# Substitutions in an antibody Fv designed against the yippee-like protein At5g53940

Target, protein yippee-like At5g53940 from *Arabidopsis thaliana*: MGRIFTVELEGRSYRCRFCRTHLALPDDLVSRSFHCRRGKAYLFNRSVNISMGPLEERLMLSGMHTVADIFCCCCGQNVGWKYESAHEKAQKYKEGKFVLERGRIVDEIDLSTEVYIDTHGSTSDTEDS

Starting Fv: VH: EVQLVQSGAEVKKPGASVKVSCKASGYTLTTYNHHWVRQAPGQGLEWIGYIVPRKDLKTYRRKFQGRVTMTADTSTSTVYMELSSLRSEDTAVYYCARADRYTGAFDYWGQGTLVTVSS VL: DVQVTQSPSSLSASVGDRVTITCRSSQSDEYSDIFDFLSWYLHKPGKAPQLLIYEVSNRESGVPDRFSGSGSGTDFTLTISSLQPEDFATYYCQQYYNPVLTFGQGTKVEIK

Predicted starting complex, target first:
Amino acid sequence: MGRIFTVELEGRSYRCRFCRTHLALPDDLVSRSFHCRRGKAYLFNRSVNISMGPLEERLMLSGMHTVADIFCCCCGQNVGWKYESAHEKAQKYKEGKFVLERGRIVDEIDLSTEVYIDTHGSTSDTEDS
Amino acid sequence: EVQLVQSGAEVKKPGASVKVSCKASGYTLTTYNHHWVRQAPGQGLEWIGYIVPRKDLKTYRRKFQGRVTMTADTSTSTVYMELSSLRSEDTAVYYCARADRYTGAFDYWGQGTLVTVSS
Amino acid sequence: DVQVTQSPSSLSASVGDRVTITCRSSQSDEYSDIFDFLSWYLHKPGKAPQLLIYEVSNRESGVPDRFSGSGSGTDFTLTISSLQPEDFATYYCQQYYNPVLTFGQGTKVEIK
Repeated sequence: MGRIFTVELEGRSYRCRFCRTHLALPDDLVSRSFHCRRGKAYLFNRSVNISMGPLEERLMLSGMHTVADIFCCCCGQNVGWKYESAHEKAQKYKEGKFVLERGRIVDEIDLSTEVYIDTHGSTSDTEDS
Repeated sequence: EVQLVQSGAEVKKPGASVKVSCKASGYTLTTYNHHWVRQAPGQGLEWIGYIVPRKDLKTYRRKFQGRVTMTADTSTSTVYMELSSLRSEDTAVYYCARADRYTGAFDYWGQGTLVTVSS
Repeated sequence: DVQVTQSPSSLSASVGDRVTITCRSSQSDEYSDIFDFLSWYLHKPGKAPQLLIYEVSNRESGVPDRFSGSGSGTDFTLTISSLQPEDFATYYCQQYYNPVLTFGQGTKVEIK
């Protein structure tokens, strides 16, 4: 298992729905108008705290692209993909950009009252040990 | 082959604690979230919570807050659930499950661990 | 609290019958207009639960095509188009209402 460094983003951010890791800033949002097989998605100039899967060619709704799935680096959940290249000239504006699926990200203030979330505080533990 | 193997059945008295283990093989523990679910006799499935091993993040259903602790040991590829201050209504089969990386659904489950709480 | 109610609680049917089980939640996921995390599981006594359907309508690998899922918002359905002897089990829907997961109370399917 390799060591992981995470980036903390200041201010409101889009976070992994499953572990709350920061993934992107609103300032990097390029488009909210993406649709994929699994629903709505957002296009970003940058995303942080992600790991990349293997590159693969994928026939998407807008044509053939080379993409890599991207995963939250902390919990491993798929959160979208990165465009490596686009075959069609009209689609090349996507190259180097990141798609986060809307159903896999949340706003920072989006917490349920039905659960207790233990972030295993930087402050409490064990030292205790 | 993906496999989750849980520790054996336990008999406990009210007020005691139990710690159930769930050993993962065939995949890297830290790339998946792990959930705990129980089923009391004659009852349905009840979600308890989950752990994010790499981030050391735990989320518990509020009714279990204060009594449940989930931990992960990446060196042994094992997740644990400890339930304290046991009551008779905690008698159940306890399952661990892995959340699929793409869907979040529970694609692999442990075999279950019967915990019996009786005087 | 999000409550997830299945209907019926139990049923008996013959081999070859079409079986329909419904799942209703008391609230939509706050992202339900985008994406529904609704799964169906099969559970037999003495065995671990088995994933059948994920994301409302997608069959897990190895699940026969007689199982199908549909629905949106608060109302979801599992259909078994032609019931087989091995399909006797209790079926559970599970909804993810971030970050809480809630199972329905279960529907026991018995073969006549």

Residues are numbered sequentially along each chain. All structures and outcomes described here are computed predictions, and none comes from an experiment.

The site combines the target's cysteine-containing loops (R17–T21 and C73–N78) with nearby strand residues, including D69 and F71, and a basic region formed by R38, K40, R102 and R104. In the starting model, heavy-chain CDR-H2 lies against the cysteines, CDR-H3 reaches target F71 and N78, and the light-chain loops face target R17, F18 and the basic region.

## Candidate 1: light-chain F35D

The light-chain F35D variant is predicted to bind less tightly than the starting design, which remains the running best. Neither side chain at this CDR-L1 position holds a steady target contact. However, the pose shifts, and the salt bridge between light-chain E55 and target R104 is lost, so the cost may be indirect.

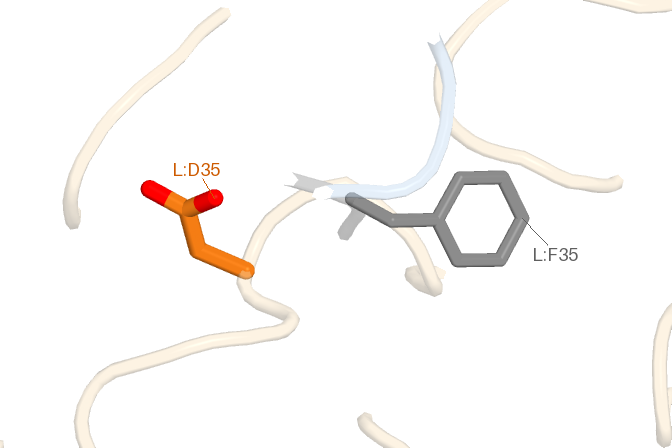
Light-chain F35D, with the old binder overlaid on the new pose, the old side chain gray and the new one orange; target residues, blue in close-ups, are too distant to appear. Here and below, any dashes link polar atoms that lie close in one sampled model; some don't hold up in repeat predictions, and the text doesn't count them.

## Candidate 2: heavy-chain D56G

With heavy-chain D56G, interaction with the target is predicted to be slightly favoured, and the substitution is carried forward. The CDR-H2 aspartate only grazes target D118 and H120, and glycine only grazes D118. Removing a negative charge near target D118 or freeing the loop backbone might help, but the contacts do not settle the cause.

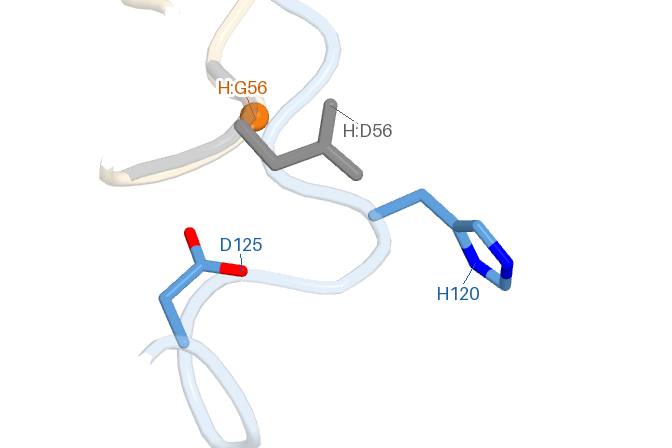
Heavy-chain D56G with target H120 and D125.

## Candidate 3: heavy-chain N33M

Modelling heavy-chain N33M suggests better binding, and this candidate becomes the running best. The CDR-H1 asparagine scarcely reaches target F18, C75 and Q77, whereas methionine packs against them. Its longer, flexible, nonpolar side chain probably fills the space between the target's cysteine-containing loops, where an aromatic ring and a sulfur atom offer suitable partners.

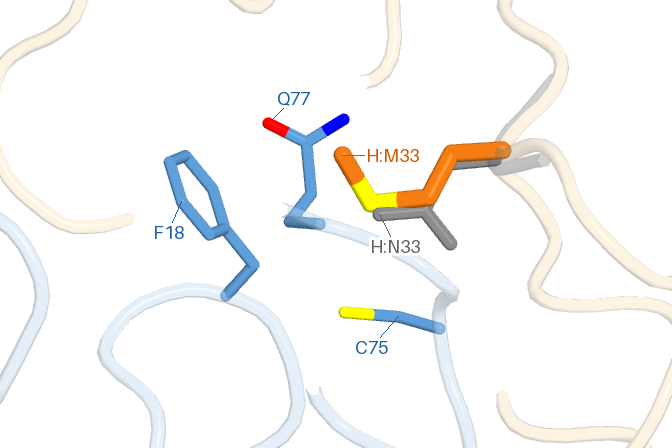
Heavy-chain N33M with target F18, C75 and Q77.

## Candidate 4: heavy-chain K55L

According to the structural model, heavy-chain K55L leaves binding essentially unaffected, and it is not retained. Like lysine, leucine at this CDR-H2 position rests on target C74, and it adds packing on target C19 and a backbone hydrogen bond with S122. Losses elsewhere, including the salt bridge from light-chain D29 to target R17, may offset these gains.

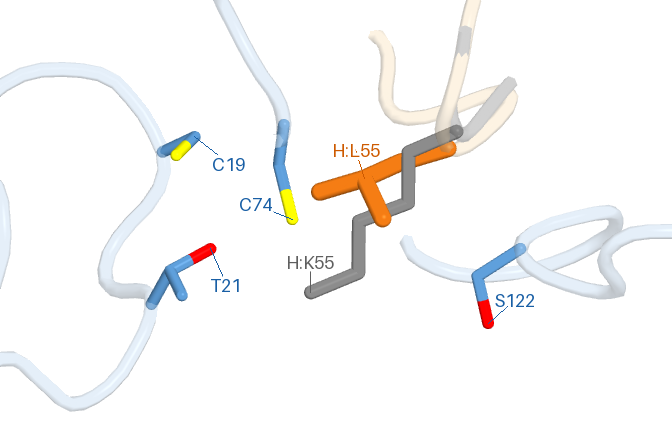
Heavy-chain K55L with target C19, T21, C74 and S122.

## Candidate 5: light-chain F35E

The light-chain F35E variant is expected to bind about as tightly as the running best and is set aside. Phenylalanine now lies against target G103, while glutamate finds no lasting partner. Losing that contact appears to cost little. The contacts do not explain why glutamate is tolerated here when aspartate fares worse in the starting design.

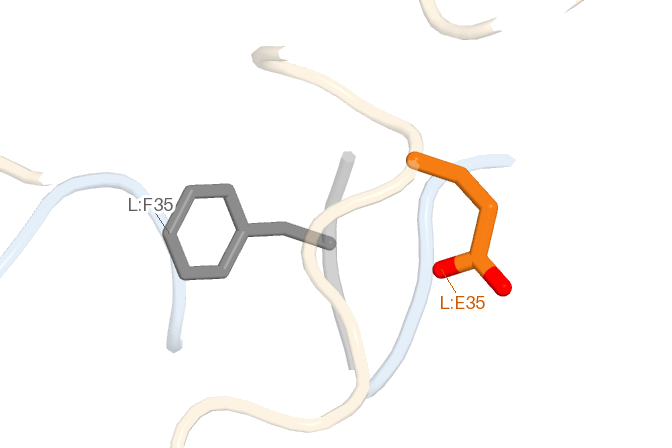
Light-chain F35E, with the old binder overlaid on the new pose and no target residue near enough to draw.

## Candidate 6: heavy-chain T31W + M33I + R101Y

Under heavy-chain T31W + M33I + R101Y, the modelled interaction is disfavoured, and the running best stands. Tryptophan reaches target M1, but isoleucine lacks methionine's contact with target Q77. In CDR-H3, tyrosine preserves the contacts with target F71 and N78 while losing arginine's packing and hydrogen bond at G76. Either loss could matter, and their effects cannot be separated.

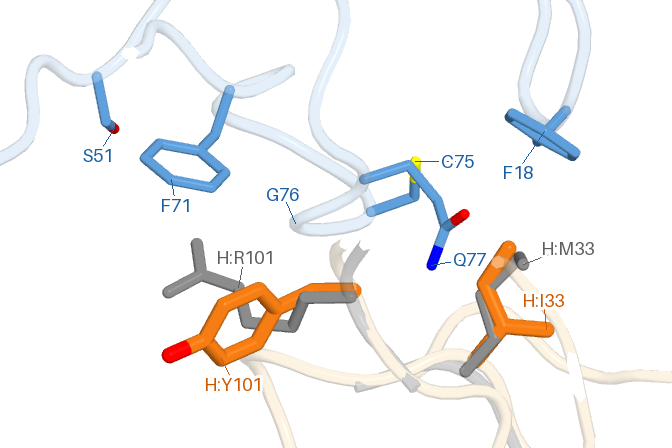
Heavy-chain R101Y + M33I with target F18, S51, F71, C75, G76 and Q77.

## Candidate 7: heavy-chain K55I

Modelling heavy-chain K55I suggests unchanged binding, so lysine stays. Isoleucine keeps the contact with target C74 and, in a shifted pose, hydrogen-bonds through its backbone to target S122 and T123. Light-chain Y31 meanwhile leaves target R102 and V106. As with leucine, a nonpolar side chain alone brings no evident advantage here.

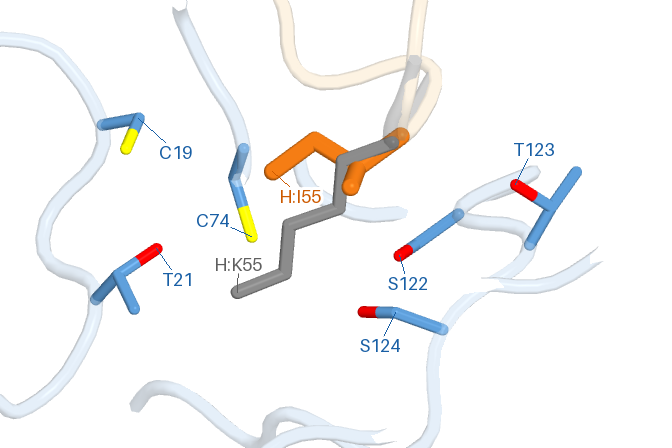
Heavy-chain K55I with target C19, T21, C74 and S122–S124.

## Candidate 8: heavy-chain T31D + V52A + K55L

According to the model, heavy-chain T31D + V52A + K55L slightly increases binding, and all three are carried forward. Aspartate, like threonine, only brushes target C75 and G76. Alanine touches target C74 as well as valine's partner C75, and leucine adds target T6 to lysine's contact with C74. Heavy-chain L57 also settles against target C74. The smaller alanine may let CDR-H2 fit the cysteines more closely, although this candidate isolates none of the substitutions.

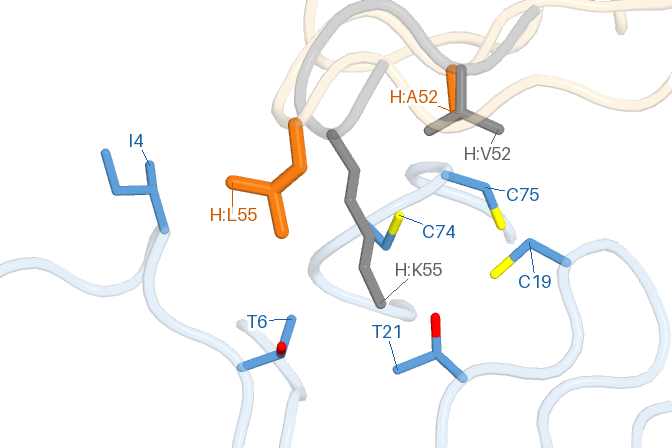
Heavy-chain K55L + V52A with target I4, T6, C19, T21, C74 and C75.

## Candidate 9: heavy-chain D31T + M33N + G56D

The heavy-chain D31T + M33N + G56D variant is predicted to bind far less tightly than the running best and is discarded. Asparagine gives up methionine's packing on target F18, C75 and Q77 and its backbone hydrogen bond with C75, and the pose shifts. Contacts at heavy-chain positions 31 and 56 hardly change. Loss of methionine is a plausible contributor, given candidate 3, but all three reversions may share the cost.

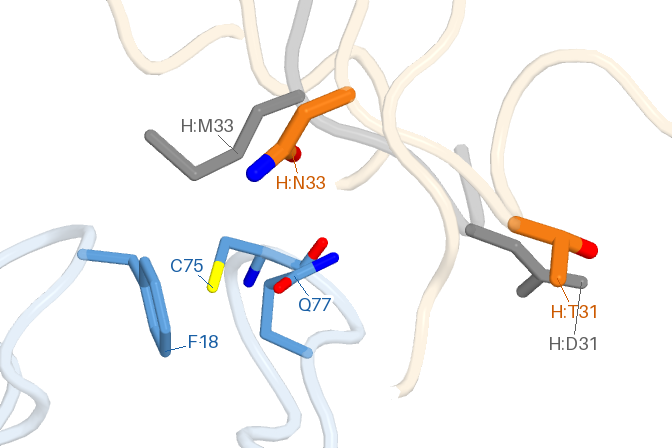
Heavy-chain M33N + D31T with target F18, C75 and Q77.

## Candidate 10: heavy-chain L55K + light-chain I34G + P99A

With heavy-chain L55K + light-chain I34G + P99A, the computed interaction is disfavoured, and none is kept. Lysine adds hydrogen bonds to target F5 and T6, and alanine in CDR-L3 adds a backbone bond with target R17. Glycine, however, removes the CDR-L1 isoleucine's packing across target G39, K40, R102 and G103. That lost surface may outweigh the new bonds, though I34G is not tested alone.

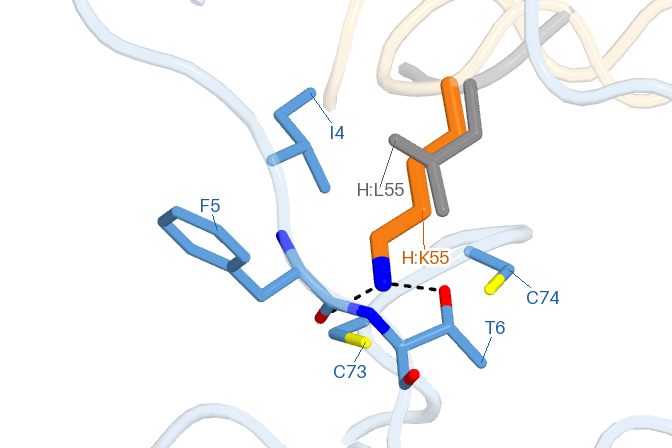
Heavy-chain L55K with target I4, F5, T6, C73 and C74.

## Candidate 11: light-chain V100P

Modelling light-chain V100P suggests poorer binding, so valine stays. This CDR-L3 valine has no persistent target contact, whereas proline packs against target E114 and V115. The pose shifts, however, separating heavy-chain M33 from target Q77 and breaking the hydrogen bond from heavy-chain Y50 to target F18. Proline's restricted backbone may suit an arrangement that fits these target loops less well.

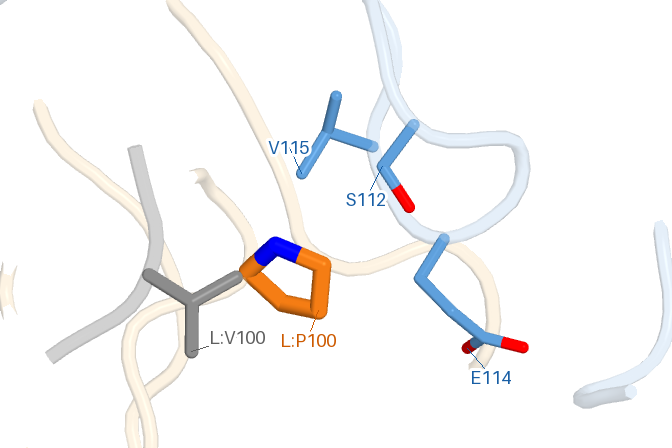
Light-chain V100P with target S112, E114 and V115.

## Candidate 12: light-chain Y96M

According to the structural model, light-chain Y96M leaves binding about the same, and it is not adopted. Methionine keeps the CDR-L3 tyrosine's packing on target F18 but loses its hydrogen bonds to target R17 and F18. Nonpolar contact may be enough here, or new contacts from light-chain Y31 and F35 to target R17 may compensate.

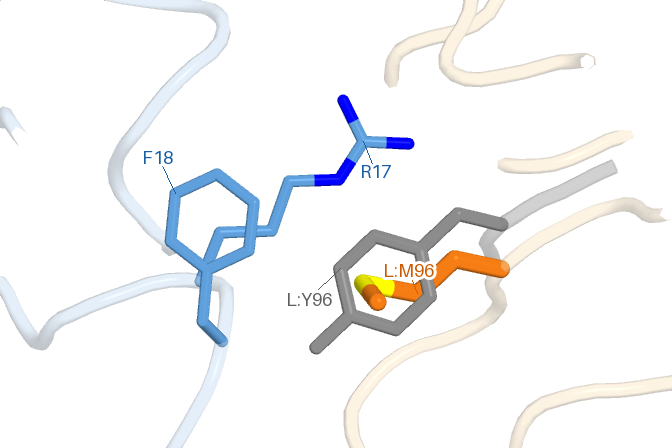
Light-chain Y96M with target R17 and F18.

## Candidate 13: heavy-chain D31T

The heavy-chain D31T variant is predicted to bind slightly less tightly than the running best, so aspartate stays. Both residues only skim target C75 and G76, leaving no local explanation. The pose shifts and heavy-chain M33 loses target F18, which hints at an indirect effect. This single reversion supports a small contribution from aspartate in candidate 8.

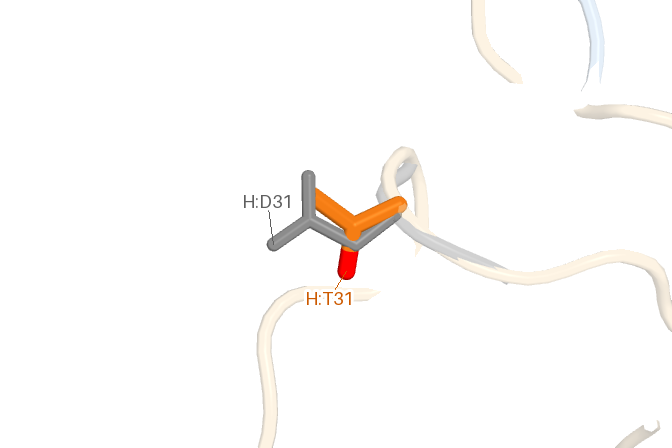
Heavy-chain D31T, with the old binder overlaid on the new pose and no target residue near enough to draw.

## Candidate 14: heavy-chain M33I + light-chain Y31N + Y96H

Under heavy-chain M33I + light-chain Y31N + Y96H, interaction is predicted to be disfavoured, and the running best is unchanged. Isoleucine keeps methionine's packing partners but loses the backbone hydrogen bond with target C75. Asparagine in CDR-L1 trades contacts with target V106 and D107 for hydrogen bonds to R102, while histidine holds neither target R17 nor F18. The pose also moves, and no single substitution can be blamed.

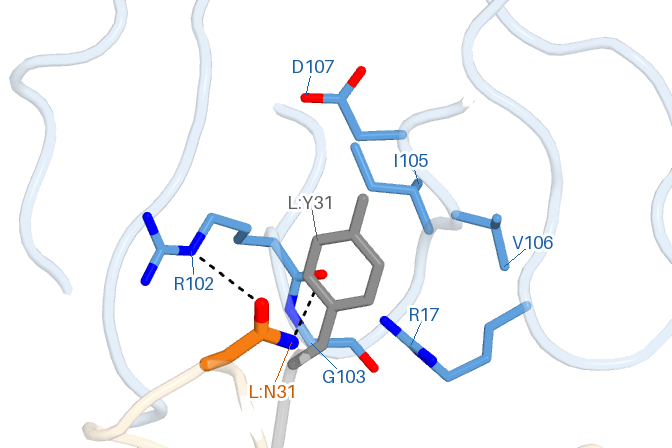
Light-chain Y31N with target R17, R102, G103 and I105–D107.

## Candidate 15: heavy-chain Y50M + L55S + A99R

Modelling heavy-chain Y50M + L55S + A99R suggests slightly poorer binding, and the set is dropped. Methionine cannot replace the CDR-H2 tyrosine's hydrogen bond to the target F18 backbone. Serine loses target T6 but hydrogen-bonds to the C74 backbone. In CDR-H3, where alanine only grazes target Q77, arginine packs on target F18. Heavy-chain M33 loses both of these target residues, so the new contacts may merely displace useful ones.

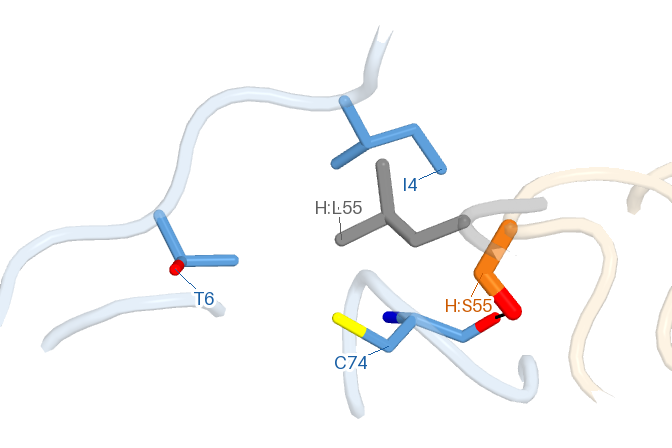
Heavy-chain L55S with target I4, T6 and C74.

## Candidate 16: light-chain D33F

According to the model, light-chain D33F has little effect on binding, and aspartate is retained. This CDR-L1 position exchanges a salt bridge with target R102 for packing against target K40. Basic side chains offer both a charged tip and a nonpolar stem, which may explain why either chemistry is accommodated.

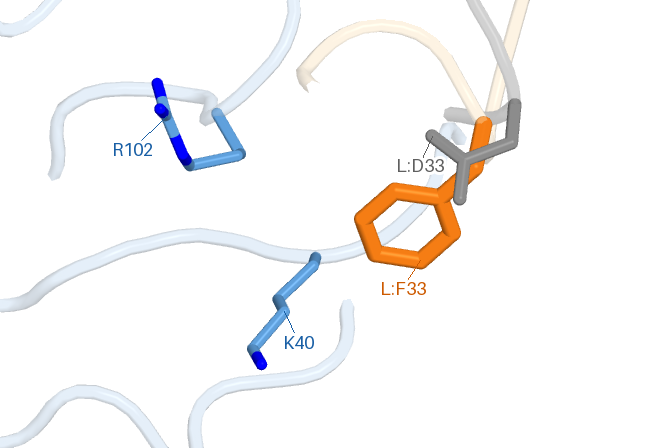
Light-chain D33F with target K40 and R102.

## Candidate 17: heavy-chain D31T + M33N + L55K

The heavy-chain D31T + M33N + L55K variant is expected to bind far less tightly than the running best and is not kept. Asparagine hydrogen-bonds to the target C75 backbone but lacks methionine's packing. Lysine leaves target T6 and C74 for S122 and T126, and threonine loses aspartate's marginal contacts. As in candidate 9, a large decline accompanies the loss of methionine, although the other reversions may contribute.

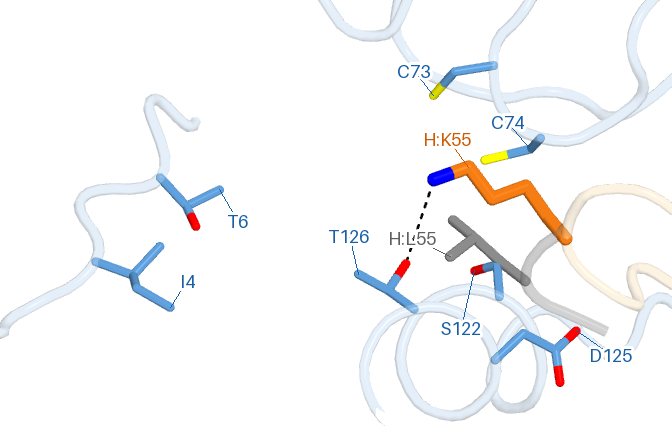
Heavy-chain L55K with target I4, T6, C73, C74, S122, D125 and T126.

## Candidate 18: light-chain Y31N

With light-chain Y31N, the predicted interaction is essentially unaffected, and tyrosine stays. Tyrosine packs against target R102 and V106 and hydrogen-bonds to the D107 backbone, whereas asparagine engages target S112 in a shifted pose. This tolerance suggests that the decline in candidate 14 arises from its other substitutions or from their combination.

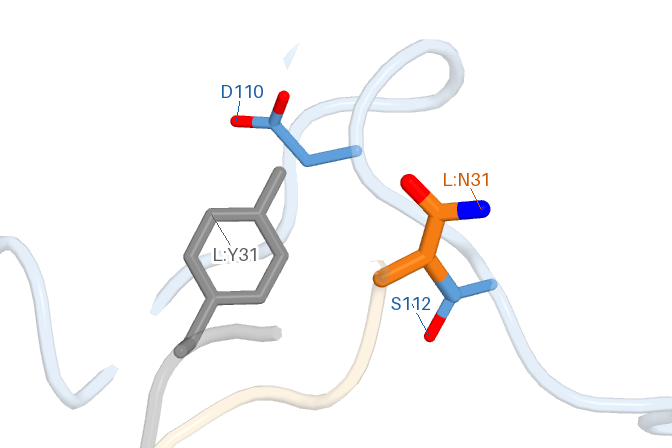
Light-chain Y31N with target D110 and S112, the old binder overlaid on the new pose.

## The final design

The overall best is candidate 8, which carries heavy-chain T31D + N33M + V52A + K55L + D56G and an unchanged light chain. It is predicted to bind far better than the starting design, and its interface is modelled with confidence.

Final Fv: VH: EVQLVQSGAEVKKPGASVKVSCKASGYTLTDYMHHWVRQAPGQGLEWIGYIAPRLGLKTYRRKFQGRVTMTADTSTSTVYMELSSLRSEDTAVYYCARADRYTGAFDYWGQGTLVTVSS VL: DVQVTQSPSSLSASVGDRVTITCRSSQSDEYSDIFDFLSWYLHKPGKAPQLLIYEVSNRESGVPDRFSGSGSGTDFTLTISSLQPEDFATYYCQQYYNPVLTFGQGTKVEIK

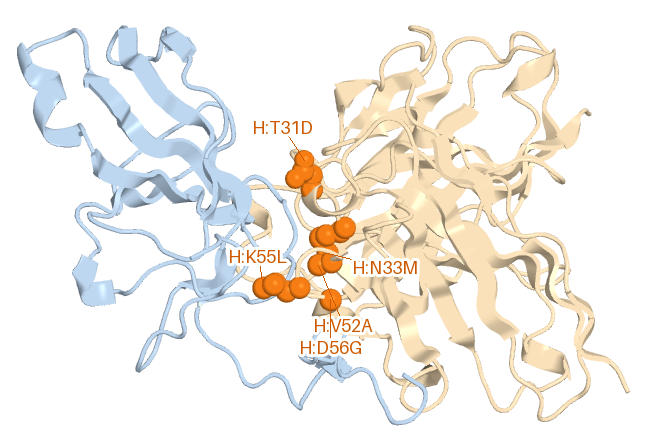
The final complex, with the target pale blue, the binder pale orange and side chains that differ from the start shown as orange spheres.

## What the predictions favour for this target

The clearest preference is for a long, flexible, nonpolar side chain at heavy-chain position 33, where methionine packs against target F18, C75 and Q77. Smaller predicted gains come from heavy-chain G56 and D31, neither explained by direct contacts. Heavy-chain A52, L55 and L57 cover target C74, although alanine is never tested alone and K55L by itself is neutral.

Around this core, heavy-chain Y50, R54 and R101 hydrogen-bond to the target backbone, and heavy-chain R101 and Y102 pack on target F71. Light-chain I34 and F35 lay nonpolar surface across the target's basic region, while light-chain D29, D33 and E55 pair with target arginines. Light-chain Y31N, D33F and Y96M are each tolerated without benefit.

The predictions argue against asparagine at heavy-chain position 33, aspartate at light-chain position 35 and proline at light-chain position 100. Combinations that replace heavy-chain M33, Y50 or R101, or light-chain I34, also fare worse. New contacts with the target's C-terminal stretch bring no predicted improvement in these candidates, so the models favour preserving close packing around target F18, C74 and C75.